Nanobody substitutions against a Bacillota sucrose-6-phosphate hydrolase

Target, sucrose-6-phosphate hydrolase from Bacillota (possibly a single domain): MRQWTRQERYRILHDPQELWDMHEKISKSNYRQSFHIQPITGLLNDPNGFVWHDNKWHLFYQWCPWGAVHGLKYWYHIVSKDLVTWKNLGVCIMPDREYDNKGAYSGSAMPIGDSLYLYYTGNHRDEDWTRRSYTCLAKLKDDGWVEKYPLPLFGPNPKYSEHQRDPKIFM

Starting nanobody, numbered sequentially along the chain: DVQLQESGGGLVQAGGSLRLSCAASGSISIFFYTGWWRQAPGKEREFVARINLFGGTLLADSVKGRFTISIDSAENTLALQMNRLKPEDTAVYYCFARPYGEYWGQGTQVTVSS

Folding the sequences together gives this model.
Amino acid sequence: MRQWTRQERYRILHDPQELWDMHEKISKSNYRQSFHIQPITGLLNDPNGFVWHDNKWHLFYQWCPWGAVHGLKYWYHIVSKDLVTWKNLGVCIMPDREYDNKGAYSGSAMPIGDSLYLYYTGNHRDEDWTRRSYTCLAKLKDDGWVEKYPLPLFGPNPKYSEHQRDPKIFM
Amino acid sequence: DVQLQESGGGLVQAGGSLRLSCAASGSISIFFYTGWWRQAPGKEREFVARINLFGGTLLADSVKGRFTISIDSAENTLALQMNRLKPEDTAVYYCFARPYGEYWGQGTQVTVSS
Repeated sequence: MRQWTRQERYRILHDPQELWDMHEKISKSNYRQSFHIQPITGLLNDPNGFVWHDNKWHLFYQWCPWGAVHGLKYWYHIVSKDLVTWKNLGVCIMPDREYDNKGAYSGSAMPIGDSLYLYYTGNHRDEDWTRRSYTCLAKLKDDGWVEKYPLPLFGPNPKYSEHQRDPKIFM
Repeated sequence: DVQLQESGGGLVQAGGSLRLSCAASGSISIFFYTGWWRQAPGKEREFVARINLFGGTLLADSVKGRFTISIDSAENTLALQMNRLKPEDTAVYYCFARPYGEYWGQGTQVTVSS
């Protein structure tokens, strides 16, 4: 595999043709058919949230569109009524704030009343690449997107534990 | 800079069909989501349907089974096929696109007579 620069790994996704090219590669992989839950492109990490709400199962996972390289992460959202057939709802959290400018990392989903809330780690890098992490909150909206709270709930967090978990790669 | 323009609204009798279109000044396929919201007089704007970059769709419960959303990449348009229309579907329908900011059309009136 060619070596990716830091800039390439952490760039935000603007070009849908690039996604379509990666999707075509992954769709032809024999490993993709061994599992019910497969990413459209990129690397599937462990689930960030798995919860019953509004008469369906919601599954959220960290998604890096750039394949097997560690880089800019989003949250991806899928739903199921039976835990067998899954409907792809798409990206629901993207790194579009200062406090998550280099990724939306792990978290959880919590139903509160009629609403579903998403707690996630906002990954921030300064210009000198100093890492800061924040605990962020977003509310899932009817159109499948999120309303982010304007500021993090907590942070910068004093220590971000090593997350040495092997991602499940569905390729 | 992206501009969205709706067309295809009008007056239709209950049980009828109507097809809305939304044209974009840029490529519609560059958005993570594109879709439709509607607003009836005296009511808040409500979600109708959206489609993501990979063709995954989401429809409001009130329109499931009656409305279909699609993208025509060759025409660079978003379409909403509305079947079995009811008087409660009467509203201004707005085309919408996301990810970086919100892009809205001017709206097109749909009126369903009983």

All structures and binding effects here are model predictions, and experiments might show otherwise.

The first mutant combined I30->H, F54->D and Y100->S and was predicted to be advantageous. Nanobody I30 had rested on target P16, F54 on target L19, W20 and I40, and Y100 on target I12, H14 and M94. Their more polar replacements made no steady contacts, apart from S100 grazing target H14. However, the pose shifted: nanobody Y33 exchanged a hydrogen bond to the target's V91 backbone for one to its W145 backbone, and nanobody W37 and F96 gained interactions with target D143. The new fit may have outweighed the lost hydrophobic contacts, though no single substitution could be credited. This mutant became the template, the best design so far and the basis for further changes.

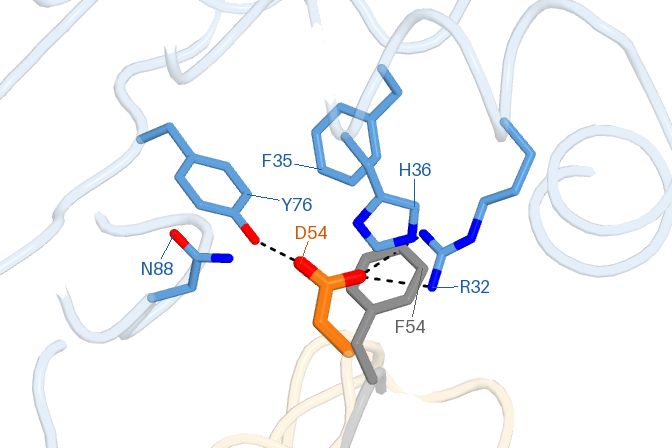
F54->D near target R32, Y76 and N88, with the old side chain gray, the new one orange and target residues blue. Here and below, any dashes link polar atoms that lie close in one sampled model; a bond that most other predictions lack is treated as absent in the text.

Together, G26->K, S27->F, I28->F and L58->E were predicted to be severely damaging. The three CDR1 positions had no steady target contacts, and nanobody L58 only brushed target K87, L89 and D142. The mutant could not be placed reliably. A glutamate near target D142 may have been repelled, or the bulkier residues may have reshaped CDR1.

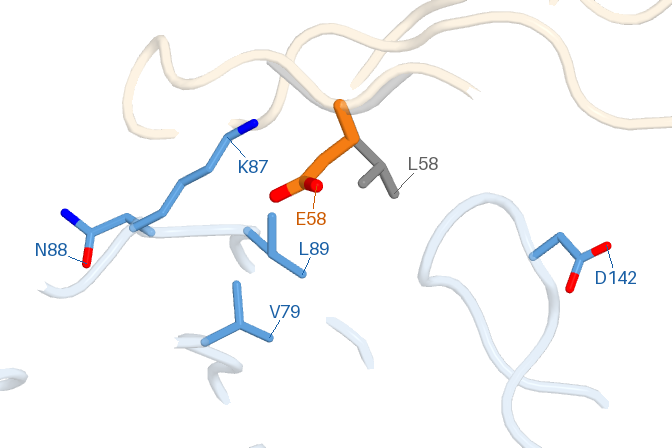
L58->E beside target K87, L89 and D142.

The prediction for I28->L, F32->Y, Y33->L and N52->D was severely damaging, and no dependable pose emerged. In the template, nanobody F32 lay against target V91 and W145, Y33 hydrogen-bonded to the target backbone at G144 and W145, and N52 to the backbone at N88. Leucine lacks tyrosine's hydroxyl and aspartate lacks asparagine's hydrogen-bond donor, so several interactions were at risk at once.

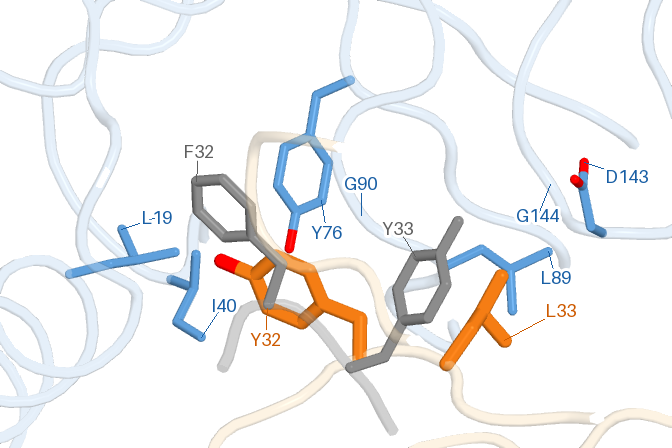
F32->Y and Y33->L among target L19, I40, L89 and G144.

On its own, S100->T was predicted to be damaging. Serine had only skimmed target H14, whereas threonine sat against both H14 and M94. The added contact did not explain the result, and the template kept serine.

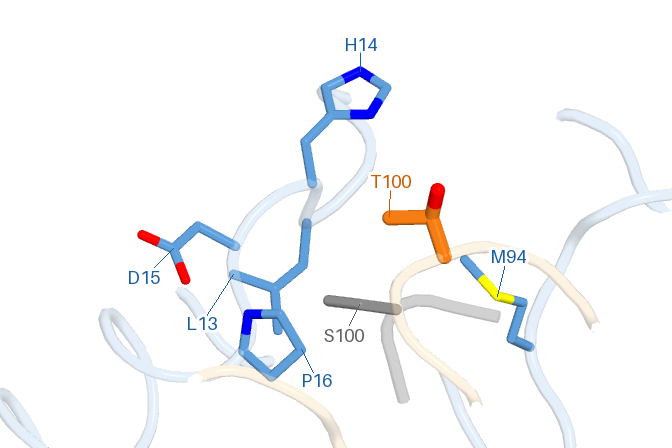
S100->T near target H14 and M94.

F32->L came out as severely damaging in the prediction. Phenylalanine had contacted target V91 and W145, while leucine contacted V91 and L19. Nanobody H30 and F31 gained contacts around target P16, Q17 and W20, but the hydrogen bonds from nanobody Y33 to target W145 and from nanobody W37 to target D143 disappeared. This hydrophobic patch probably needed a broad, flat ring to hold the neighboring interactions in place.

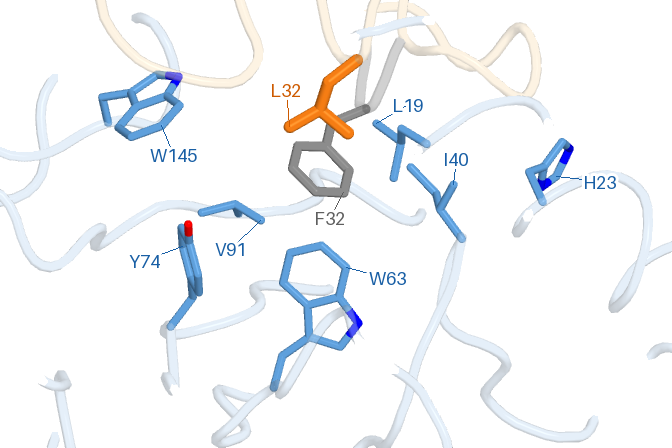
F32->L with target L19, V91 and W145.

S29->R was predicted to be tolerated, with no clear change. Serine had no steady partner, while arginine lay against target Q17 and formed a backbone-to-backbone hydrogen bond with it. These contacts, apparently at the rim of the interface, added little, and the substitution was not kept.

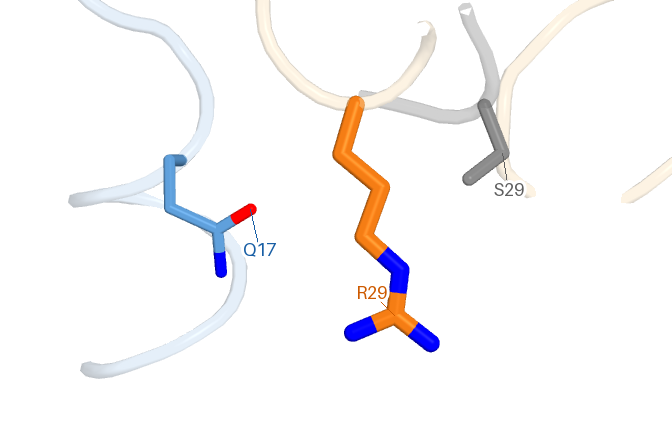
S29->R next to target Q17.

A mutant carrying F31->L, D54->K and R98->K was predicted to be highly damaging and had no reliable pose. In the template, nanobody F31 hardly reached target P16 and D54 had no steady contact, but R98 formed a salt bridge with target D143 and lay against target W145. Lysine keeps the charge but lacks the flat guanidinium group that suits a tryptophan ring. The charge reversal at nanobody position 54 could also have contributed.

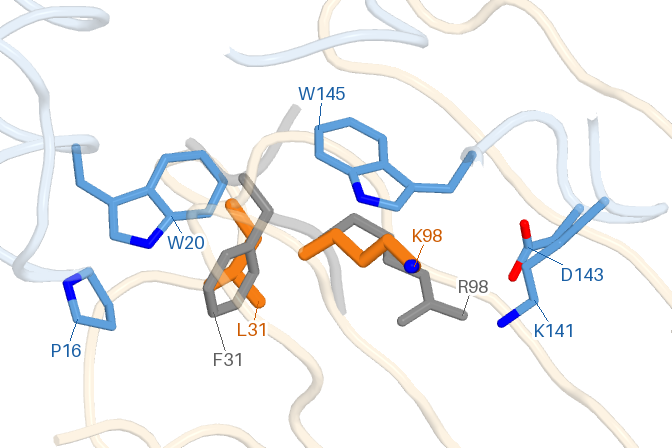
R98->K and F31->L with target P16, D143 and W145.

L58->F alone was predicted to be severely damaging. Leucine had made only glancing contact with target K87, L89 and D142, yet the mutant could not be positioned with confidence. There may have been too little room for a rigid ring.

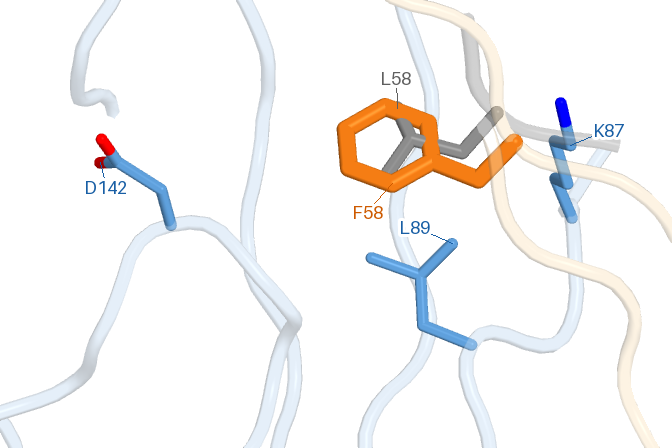
L58->F facing target K87, L89 and D142.

For R50->M, the predicted effect was strongly damaging, with no trustworthy pose. Nanobody R50 had hydrogen-bonded to the target backbone at L89 and D143 and rested against D143. Methionine is long but uncharged and cannot donate such bonds, which suggested that arginine's polar tip was an anchor.

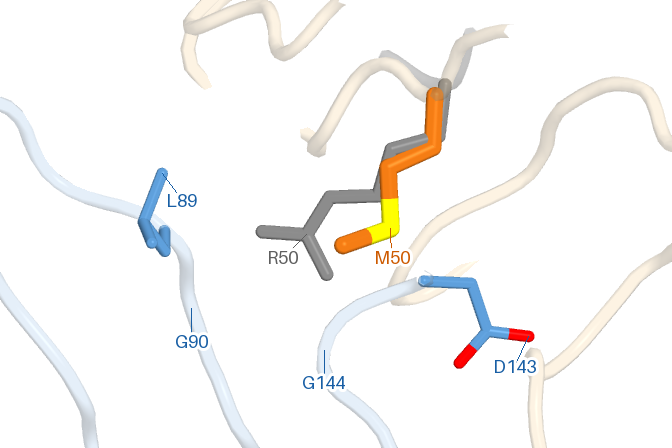
R50->M near target L89 and D143.

Combining H30->Q, R50->H and P99->I was predicted to be severely damaging, and the pose was left uncertain. Nanobody H30 had no steady contact, while P99 had touched target M94 and W145. Histidine at position 50 was probably too short to bridge the target's L89 and D143 backbone as arginine did, though the other substitutions could not be judged separately.

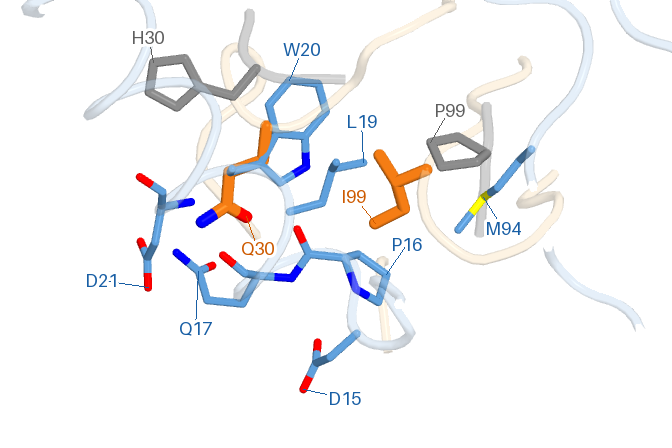
H30->Q and P99->I around target P16, W20 and M94.

Y103->R, in CDR3, was predicted to be advantageous. Neither side chain made steady contact with the target, so the contacts offered no explanation. The substitution was carried into the template.

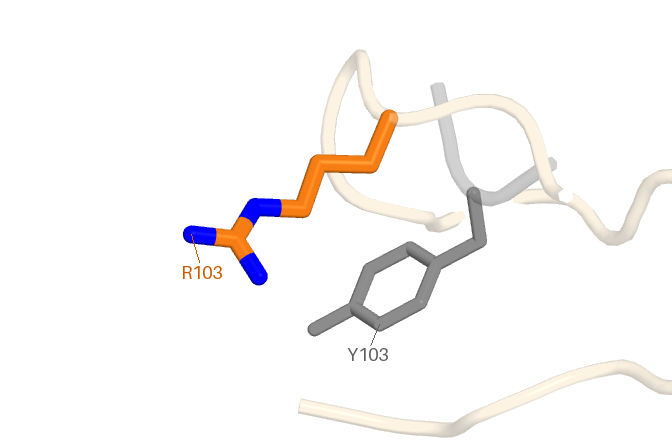
Y103->R, with no target residue close enough to be drawn.

The single substitution Y33->D was predicted to be very damaging. Tyrosine had lain against target W145 and hydrogen-bonded to the target backbone at G144 and W145. Aspartate still touched and hydrogen-bonded to W145, but nanobody F32 lost target V91 and nanobody W37 lost its bond to target D143. New contacts elsewhere did not compensate. A ring probably suited the tryptophan better, and a negative charge near target D143 may have been unfavorable.

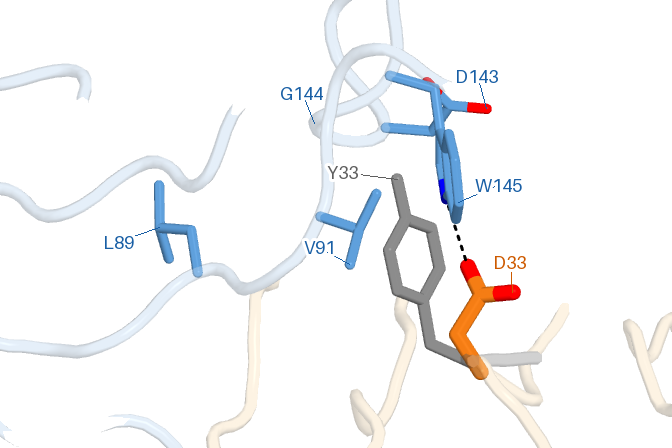
Y33->D with target D143, G144 and W145.

With P99->L, the prediction was advantageous. Proline had contacted target M94 and W145, whereas leucine lay along target L13, H14, D15 and P16. The pose shifted, bringing nanobody H30 onto target P16 and W20 and nanobody F31 onto P16, while nanobody Y33 and W37 lost their hydrogen bonds to the target's D143 to W145 stretch. The longer hydrophobic side chain seemed to give the nanobody a better seat around target P16. This mutant became the template.

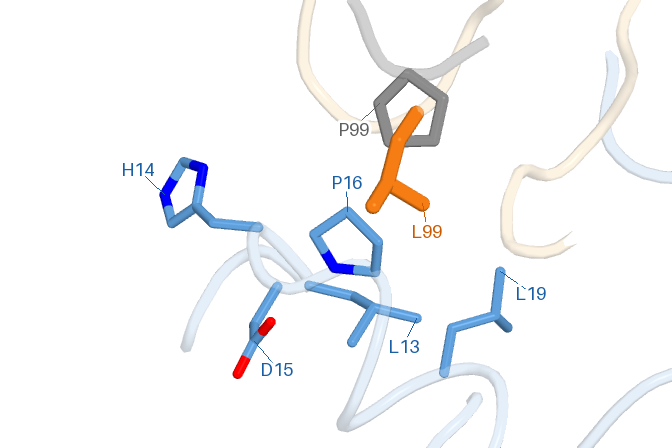
P99->L along target L13, H14, D15 and P16.

Y33->H, L53->I and S100->D together were predicted to be tolerated, without a net gain. Nanobody H33 kept tyrosine's contact with target W145 and added a hydrogen bond to the target's V91 backbone. Nanobody I53 retained target L19, W20 and H23 but lost I40, and D100 hydrogen-bonded to target H14, as serine did in this template. Each replacement largely preserved its predecessor's role, which may explain the neutral result. The template was unchanged.

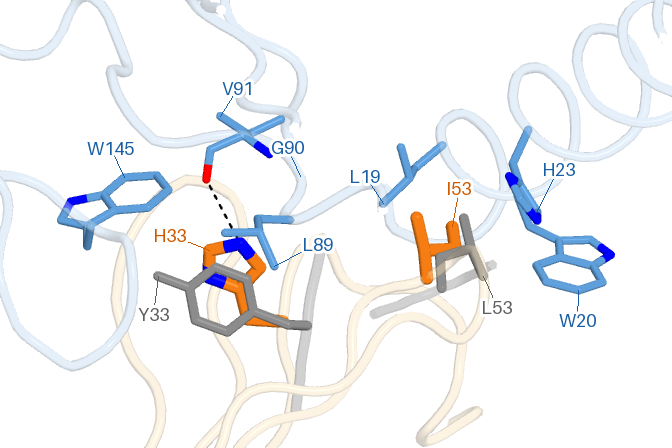
L53->I and Y33->H with target L19, W20, H23, V91 and W145.

The combination S29->F, F32->Y and N52->Y was predicted to be severely damaging and yielded no credible pose. Nanobody S29 had only grazed target W20, but F32 now sat among target L13, L19, I40, W63, Y74, V91 and W145, and N52 hydrogen-bonded to the target backbone at N88 and L89. A hydroxyl in that hydrophobic pocket or a bulky ring against the backbone could each have been responsible.

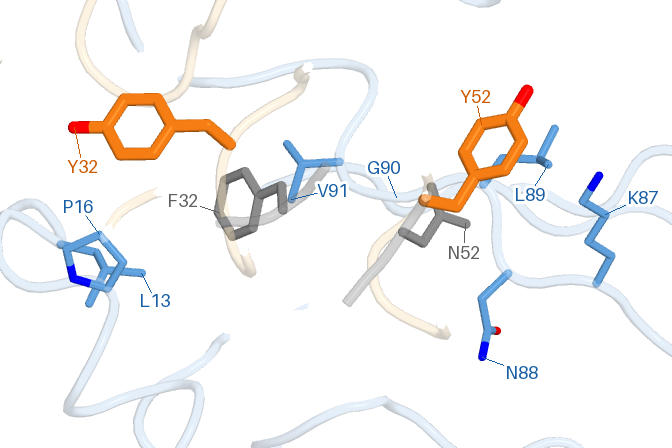
F32->Y and N52->Y near target L13, N88, L89 and V91.

F31->Y was predicted to be tolerated, leaving the design about level with the template. Both rings rested on target P16, so the hydroxyl appeared to add little, and several nanobody contacts with target I40 lapsed. The substitution was not adopted.

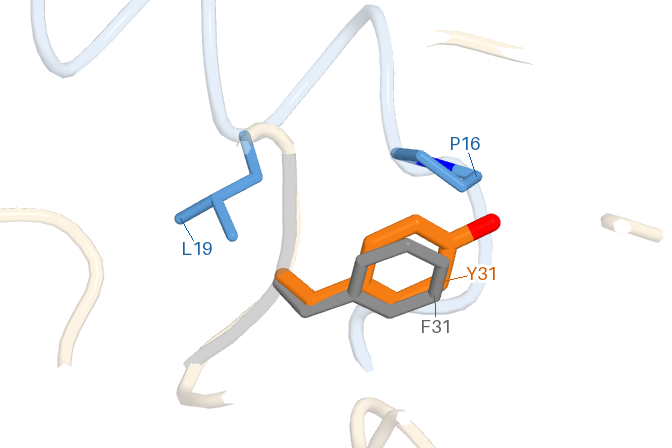
F31->Y beside target P16 and L19.

Making F31->Y, Y33->H, T34->V and G56->V together was predicted to be advantageous. Nanobody Y31 and H33 kept the contacts with target P16 and W145, respectively. Position 34 stayed out of contact, and V56 lightly touched target N88 and L89, where glycine had no steady partner. Elsewhere, nanobody D54 gained a hydrogen bond to target H23 and nanobody R98 regained its salt bridge with target D143, while some contacts with target I40 and K87 were lost. The valines may have adjusted the loops, but neither was tested alone. All four substitutions entered the template.

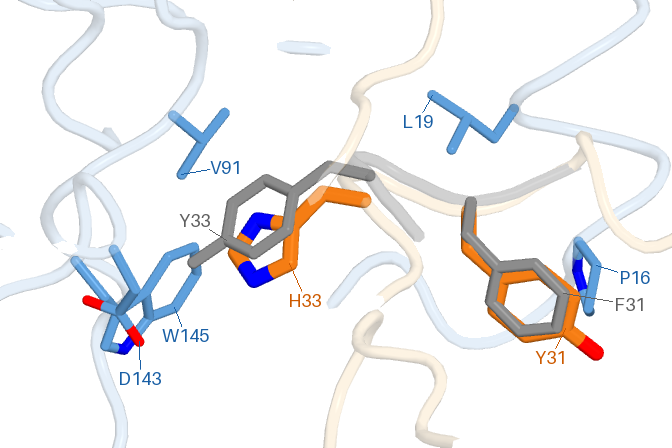
Y33->H and F31->Y with target P16, V91 and W145.

H30->F was predicted to be damaging. Histidine had contacted target P16 and W20, and phenylalanine added Q17. Nanobody F32 gained target I40 but lost W145, so the larger ring may have nudged CDR1 out of its better position. Histidine was retained.

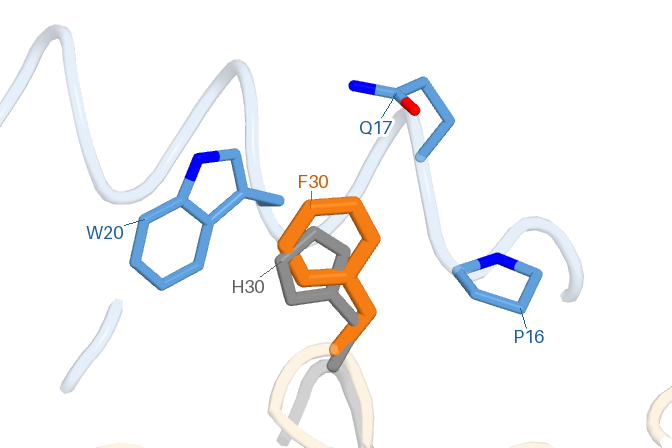
H30->F with target P16, Q17 and W20.

The best design overall carried I30->H, F31->Y, Y33->H, T34->V, F54->D, G56->V, P99->L, Y100->S and Y103->R. It was predicted to be far better than the starting nanobody, with a confidently modelled interface.

Final nanobody: DVQLQESGGGLVQAGGSLRLSCAASGSISHYFHVGWWRQAPGKEREFVARINLDGVTLLADSVKGRFTISIDSAENTLALQMNRLKPEDTAVYYCFARLSGERWGQGTQVTVSS

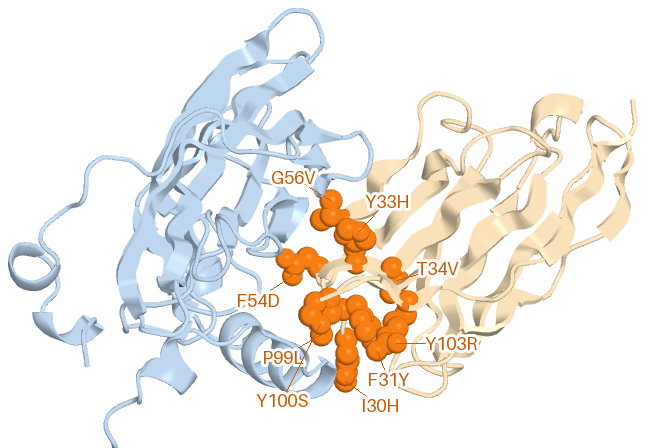
The whole final complex, with the target pale blue, the nanobody pale orange and side chains that differ from the start as orange spheres.

The predictions favored a hydrophobic center, with nanobody F32 in the pocket lined by target L13, L19, W63, Y74, V91 and W145, and an uncharged ring at position 33 against target W145. Around it, they favored hydrogen-bond donors, nanobody R50 and N52, facing the target backbone at N88, L89 and D143. Nanobody R98, W37, F47 and L58 also gathered around target D143. Near target H14 and P16, the preferred nanobody residues were histidine at 30, an aromatic at 31, leucine at 99 and a small polar residue such as serine at 100. Nanobody L53 covered target L19, W20 and H23, while D54 ended up hydrogen-bonded to target H23 and N88 and salt-bridged to target R32.

The nanobody changes disfavored on their own were leucine at 32, aspartate at 33, methionine at 50, phenylalanine at 30 or 58, and threonine at 100. Extra contacts at the rim did not in themselves improve predicted binding.